# Mutations in a minibinder against an IS110-like transposase domain

The target is the transposase IS110-like N-terminal domain-containing protein from Sphingomonadaceae.

Target sequence: MAIYAGLDVSDKTTHMCVVDADGKVLRRDVVASDPDVLAKWLNRHCTELARVVLETGTMSTFLYHGLFERGVAVECICARHAKGVGRAML

Starting binder: PPLSPLENPKVRKALLDFLGLGDDVIEVLMVNGKPLPIEFSMEQYLKLIRIFKSGASEEEVVRRARDLGVSPEAARHLYRYLEVMKKRQ

Predicted complex (target, then binder):
Amino acid sequence: MAIYAGLDVSDKTTHMCVVDADGKVLRRDVVASDPDVLAKWLNRHCTELARVVLETGTMSTFLYHGLFERGVAVECICARHAKGVGRAML
Amino acid sequence: PPLSPLENPKVRKALLDFLGLGDDVIEVLMVNGKPLPIEFSMEQYLKLIRIFKSGASEEEVVRRARDLGVSPEAARHLYRYLEVMKKRQ
């Protein structure tokens, strides 16, 4: 069964959330914001990791490239609620 | 198999909730290209992924993206991004 990870990146630490295809949380952790540490953690704890999602941020481009170079299937995104935009388009 | 975790509604909700993000507008960063911030509605993003996965050529994706309100430049950016993601499966 495919599993997925979300990485909430900060300068020093990254909060990890691993979910299955039903969205059930399988594991959470906090690890150093280092591409080797993150890649090793994912390899050790995620046997069928399909994709990793990062939020864009100060460290995220560095970690994104670092994870990509280490063979991790990673997507870096920014996602937000739309507010106040649609009124003029009604 | 999904090219993006966001294709699966249950996974999308769980991960976006964890990250504290919304699900209306999305910006996707290119791994190996210039960091061009291309914004899509989540609906545009997911529909274009579906079109890509159907085997559409780049020109077909660009053409159908126009009907969704996505510029040719943004559609080519997304197509090339999805090609990279497909290679990593």

All structures and binding changes described here are computational predictions, and none is confirmed by measurement.

1. V31Y changes a binder loop residue that rests against Y64 and F68 on a target helix. The mutant scores above the starting design and becomes the running best. Tyrosine keeps those contacts and also reaches target H65, so the larger ring probably covers this aromatic patch more fully than valine can.

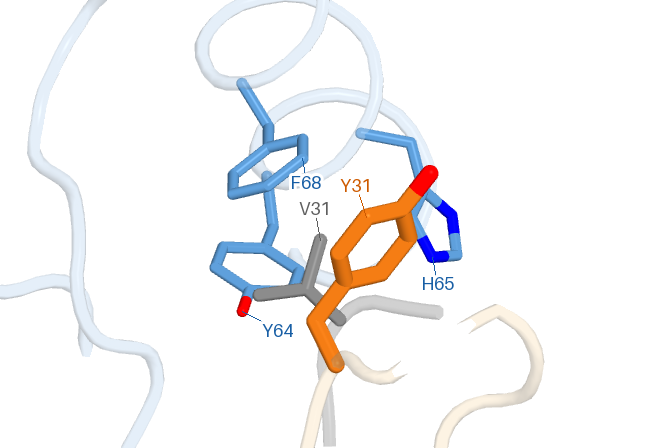
V31Y beside target Y64, H65 and F68, with the old side chain gray, the new one orange and target residues blue. Only one of the repeated predictions is pictured each time, with dashes for its possible hydrogen bonds; the text goes by what most predictions agree on, which may be fewer bonds.

2. D24W replaces a binder loop aspartate that lies against target H81 and A82 and hydrogen-bonds to the backbones of R80 and A82. Predicted binding is much weaker than for the running best. Tryptophan still touches H81 and A82, but the hydrogen bonds disappear, as does the backbone bond from binder G22 to target A79. The bulky ring may unseat the loop.

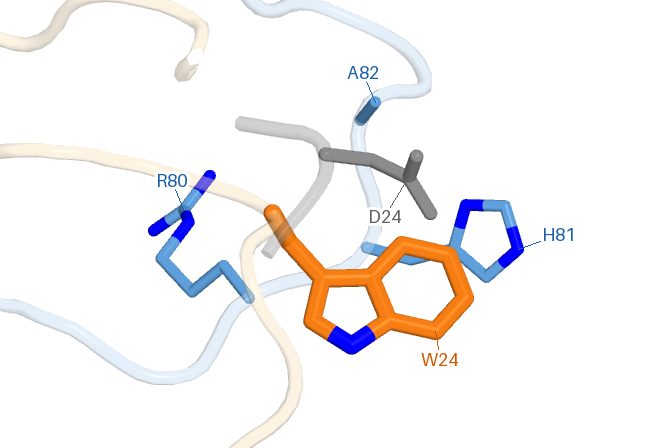
D24W with target R80, H81 and A82.

3. L6F+Y31V alters binder L6, a loop residue that grazes target E75 and I77, and removes the tyrosine lying on target Y64, H65 and F68. This mutant ranks worse. F6 leans on I77, while V31 only brushes Y64. Losing the tyrosine is a likely cost, given the first mutant, but F6 may also contribute.

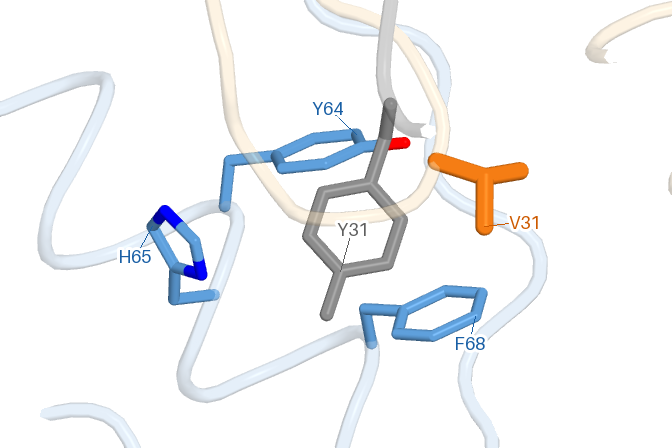
Y31V with target Y64, H65 and F68.

4. L16P+Y45E changes L16 in binder helix 1, which lightly touches target I77 and A79, and Y45 in helix 2, which hydrogen-bonds to target E75. The pair is predicted to impair binding severely, and the model cannot place the binder with confidence. Proline could break the helix and glutamate could repel E75, but their effects cannot be separated.

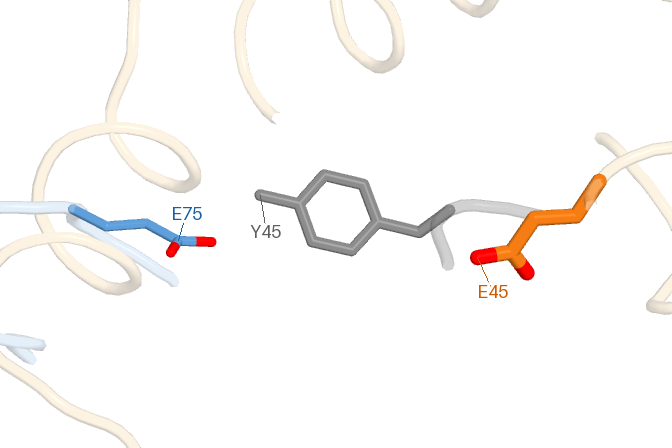
Y45E near target E75, with the mutant laid onto the earlier design's pose.

5. L19K replaces a leucine in binder helix 1 that sits against target D8. The mutant scores far below the running best. Lysine hydrogen-bonds to the backbone of target L7 and touches E55, while binder K10 loses its salt bridge to target D22. Despite the nearby acids, this site seems to need a nonpolar side chain, perhaps because a partly buried charge is costly.

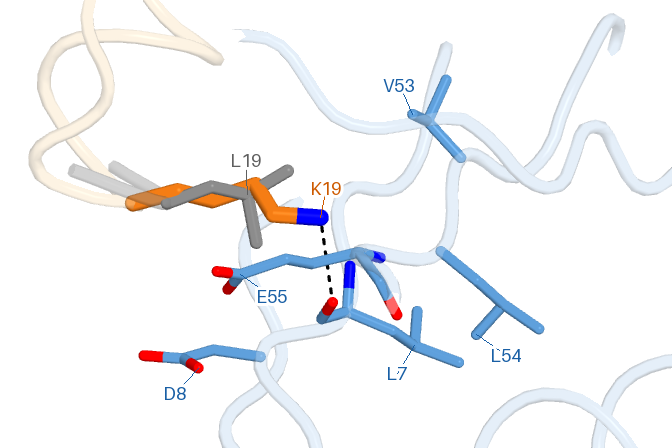
L19K with target L7, D8, V53, L54 and E55.

6. L6A shortens the binder leucine that grazes target E75 and I77. The mutation is predicted to be harmful. Alanine makes no lasting contact with the target, and binder P2 loses its hold on target Y4 and R51. Leucine may help position the N-terminal loop, although its own contacts explain little.

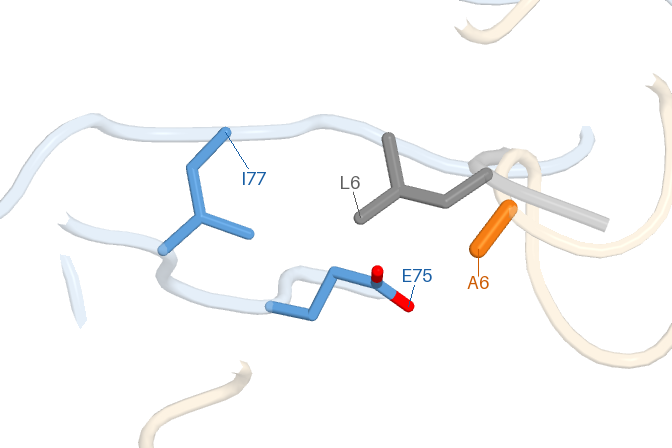
L6A with target E75 and I77.

7. Y81R changes a residue in binder helix 4 that, in the running best, only brushes target Y64 and E75. Predicted binding is stronger, and the mutation is carried forward. Arginine lies along E75 and hydrogen-bonds to Y64 and the backbone of target V74. Its long, flexible side chain apparently reaches polar partners that the ring misses, outweighing the loss of binder Y31's contact with Y64.

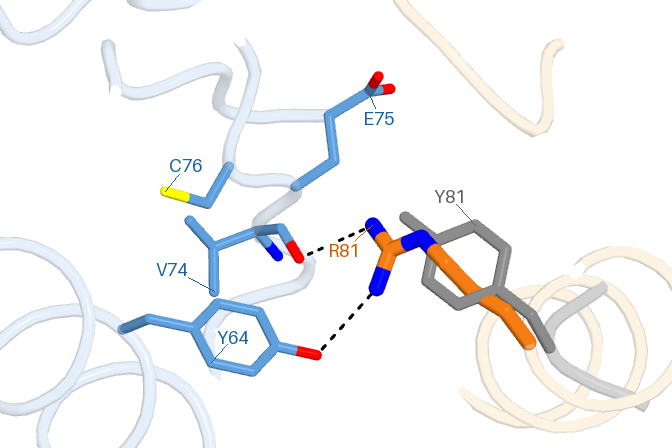
Y81R with target Y64, V74, E75 and C76.

8. V25Y enlarges a residue in binder strand 1 that touches target R80 and shares a backbone hydrogen bond with it. The mutant ranks about level with the running best and is not kept. Tyrosine preserves both interactions and adds contact with target A82. The backbone bond may matter more here than side-chain size.

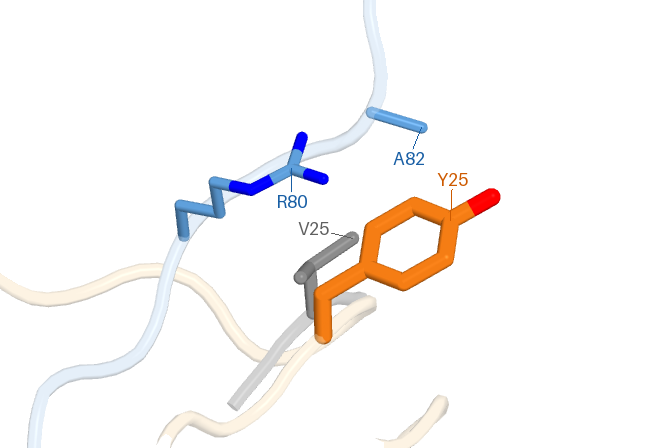
V25Y with target R80 and A82.

9. P5F+E27Y replaces a binder loop proline resting on target Y4, R51 and V53, and a strand 1 glutamate whose backbone pairs with target C78. Together they are predicted to improve binding, and both join the running best. F5 spreads across target Y4, V53, E75 and I77, and its backbone hydrogen-bonds to E75, plausibly through the amide hydrogen that proline lacks. Y27 only skims target E75, C76 and I77. The binder strand appears to slide by a residue, with I26 now pairing with C78. Neither mutation can be credited alone.

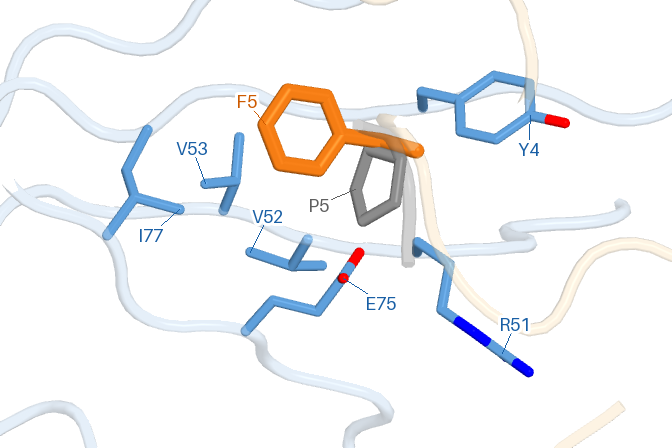
P5F with target Y4, R51, V52, V53, E75 and I77.

10. S4R replaces the binder loop serine that hydrogen-bonds to target E75. The mutant ranks far worse. Arginine forms a salt bridge with E75, but neighbouring F5 no longer lies against that residue, and binder V28 loses contact with target C76. The larger side chain probably crowds a site that serine fits well.

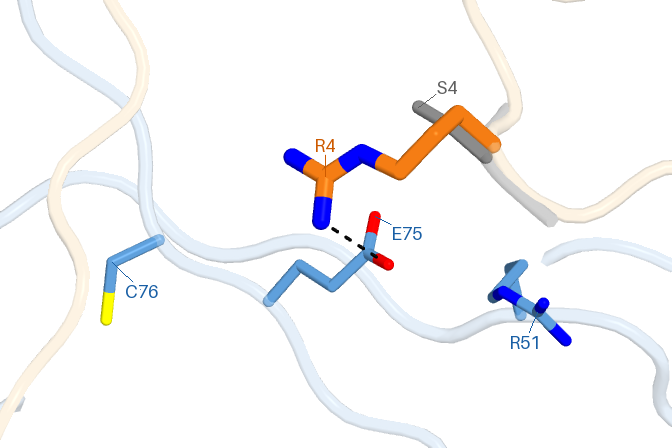
S4R with target R51, E75 and C76.

11. Y27V shrinks the strand 1 tyrosine that skims target E75, C76 and I77. Predicted binding is weaker. Valine still brushes C76 and I77, but binder V28 loses contact with target C78. Tyrosine may therefore support the strand's position, though the contacts give only a thin explanation.

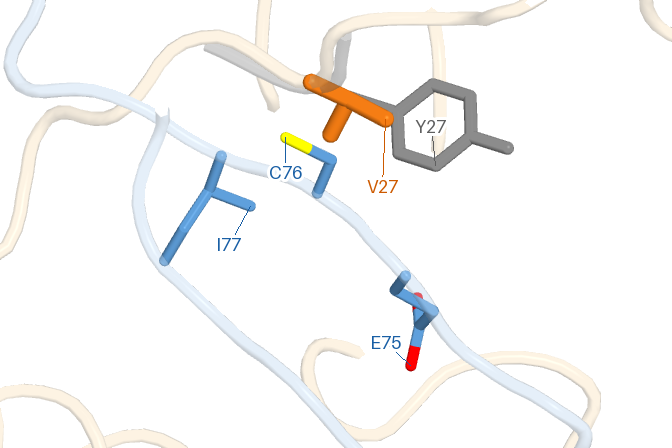
Y27V with target E75, C76 and I77.

12. V25M+Y45K changes binder V25, which now rests on target I77, and Y45, the hydrogen-bond partner of target E75. The result scores well below the running best, a large drop. Methionine keeps the I77 contact and lysine forms a salt bridge with E75, so the contacts do not explain the loss. Both mutants lacking Y45 fare badly, which hints that its ring matters, but each carries a second mutation.

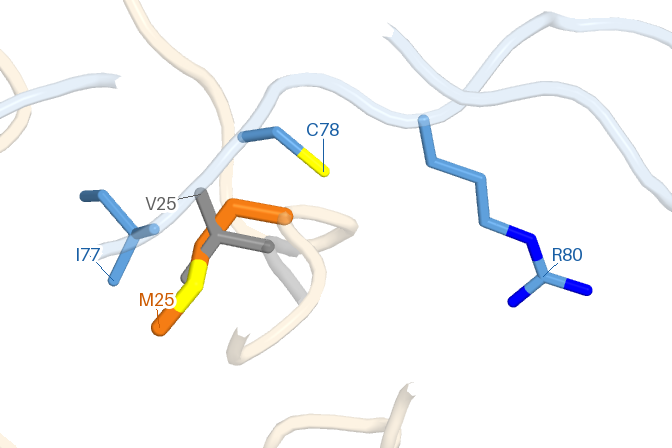
V25M with target I77, C78 and R80.

13. L15M swaps a leucine in binder helix 1 that nestles against A5, V19 and V53 on the target's strands. The change is predicted to be harmless but brings no gain, so leucine stays. Methionine keeps V19 and V53 and trades A5 for target G6. Either nonpolar side chain seems to fill the space.

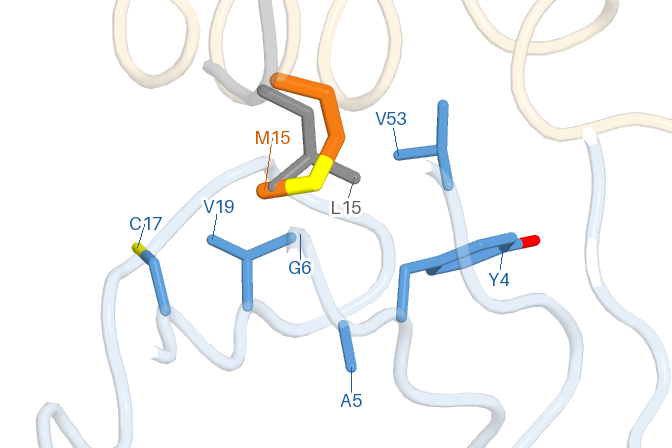
L15M with target Y4, A5, G6, C17, V19 and V53.

14. I26W enlarges a strand 1 residue that touches target C78 and R80 and pairs with the C78 backbone. Predicted binding is essentially unchanged, and isoleucine is retained. Tryptophan keeps the backbone bond and the R80 contact, while binder D24 loses its salt bridge to R80. The preserved strand pairing may explain the tolerance.

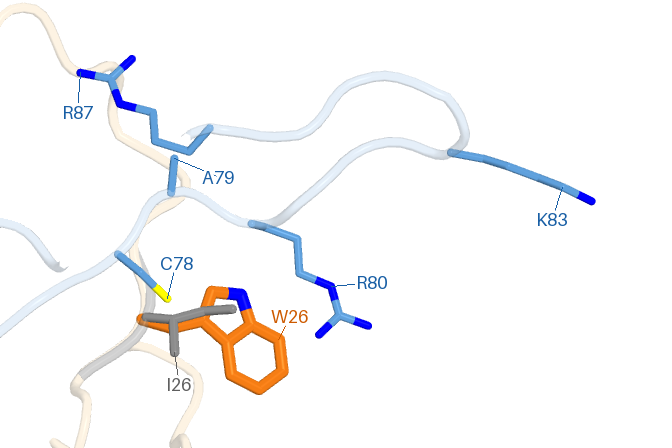
I26W with target C78, A79, R80, K83 and R87.

15. M85D replaces a methionine in binder helix 4 that lies against target R51 and A73 and hydrogen-bonds to R51 through its backbone. The mutant scores on a par with the running best and is set aside. Aspartate forms a salt bridge with R51, which perhaps just offsets the lost packing and hydrogen bonds.

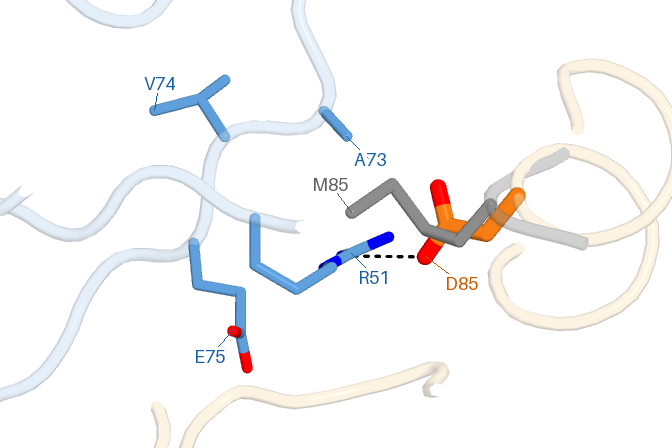
M85D with target R51, A73, V74 and E75.

16. N32E adds a charge at a binder loop position that only grazes target H65. The mutant ranks neither better nor worse and is not carried forward. Glutamate stays just as peripheral, which probably explains the lack of effect.

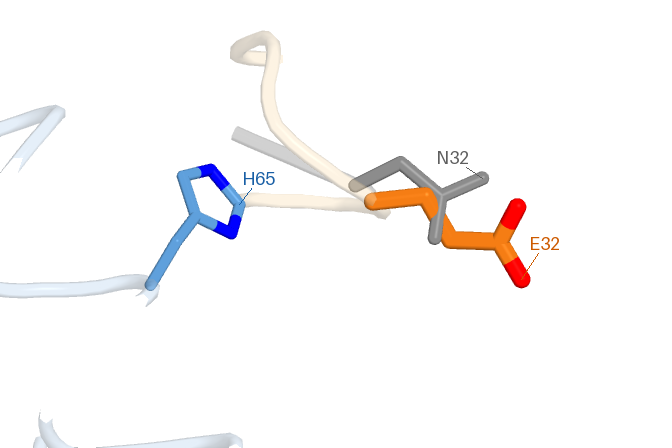
N32E with target H65.

The best design overall is the ninth mutant, which carries P5F+E27Y+V31Y+Y81R and ranks far better than the start, with a confidently predicted interface.

Final binder: PPLSFLENPKVRKALLDFLGLGDDVIYVLMYNGKPLPIEFSMEQYLKLIRIFKSGASEEEVVRRARDLGVSPEAARHLYRRLEVMKKRQ

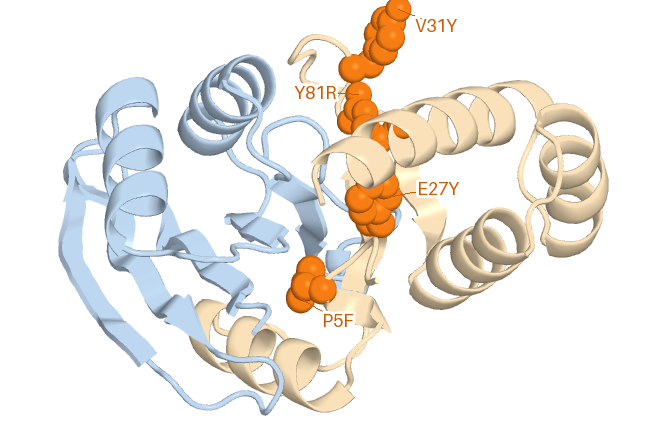
The final complex, with the target pale blue, the binder pale orange and side chains that differ from the start shown as orange spheres.

The predictions favor nonpolar coverage of the target's strands by binder F5, V11, L15, F18 and L19. Methionine is tolerated at 15, but lysine at 19 is strongly disfavored. Binder I26 and V28 pair through their backbones with target C78 and C76, and tyrosine is preferred to valine at 27. Around target Y64, H65 and F68, the predictions favor tyrosine at binder position 31, although it has no firm contact in the final model, and arginine at 81, which hydrogen-bonds to Y64.

Target E75 is best served by the neutral hydrogen-bond donors of binder S4, the F5 backbone and probably Y45. New salt bridges to E75 appear only in mutants that rank far worse, so charge matching alone is a poor guide. The predictions also argue against tryptophan at binder position 24 and alanine at 6, and suggest caution with proline in helix 1. Binder positions 25, 26, 32 and 85 each accept a single substitution without a predicted gain.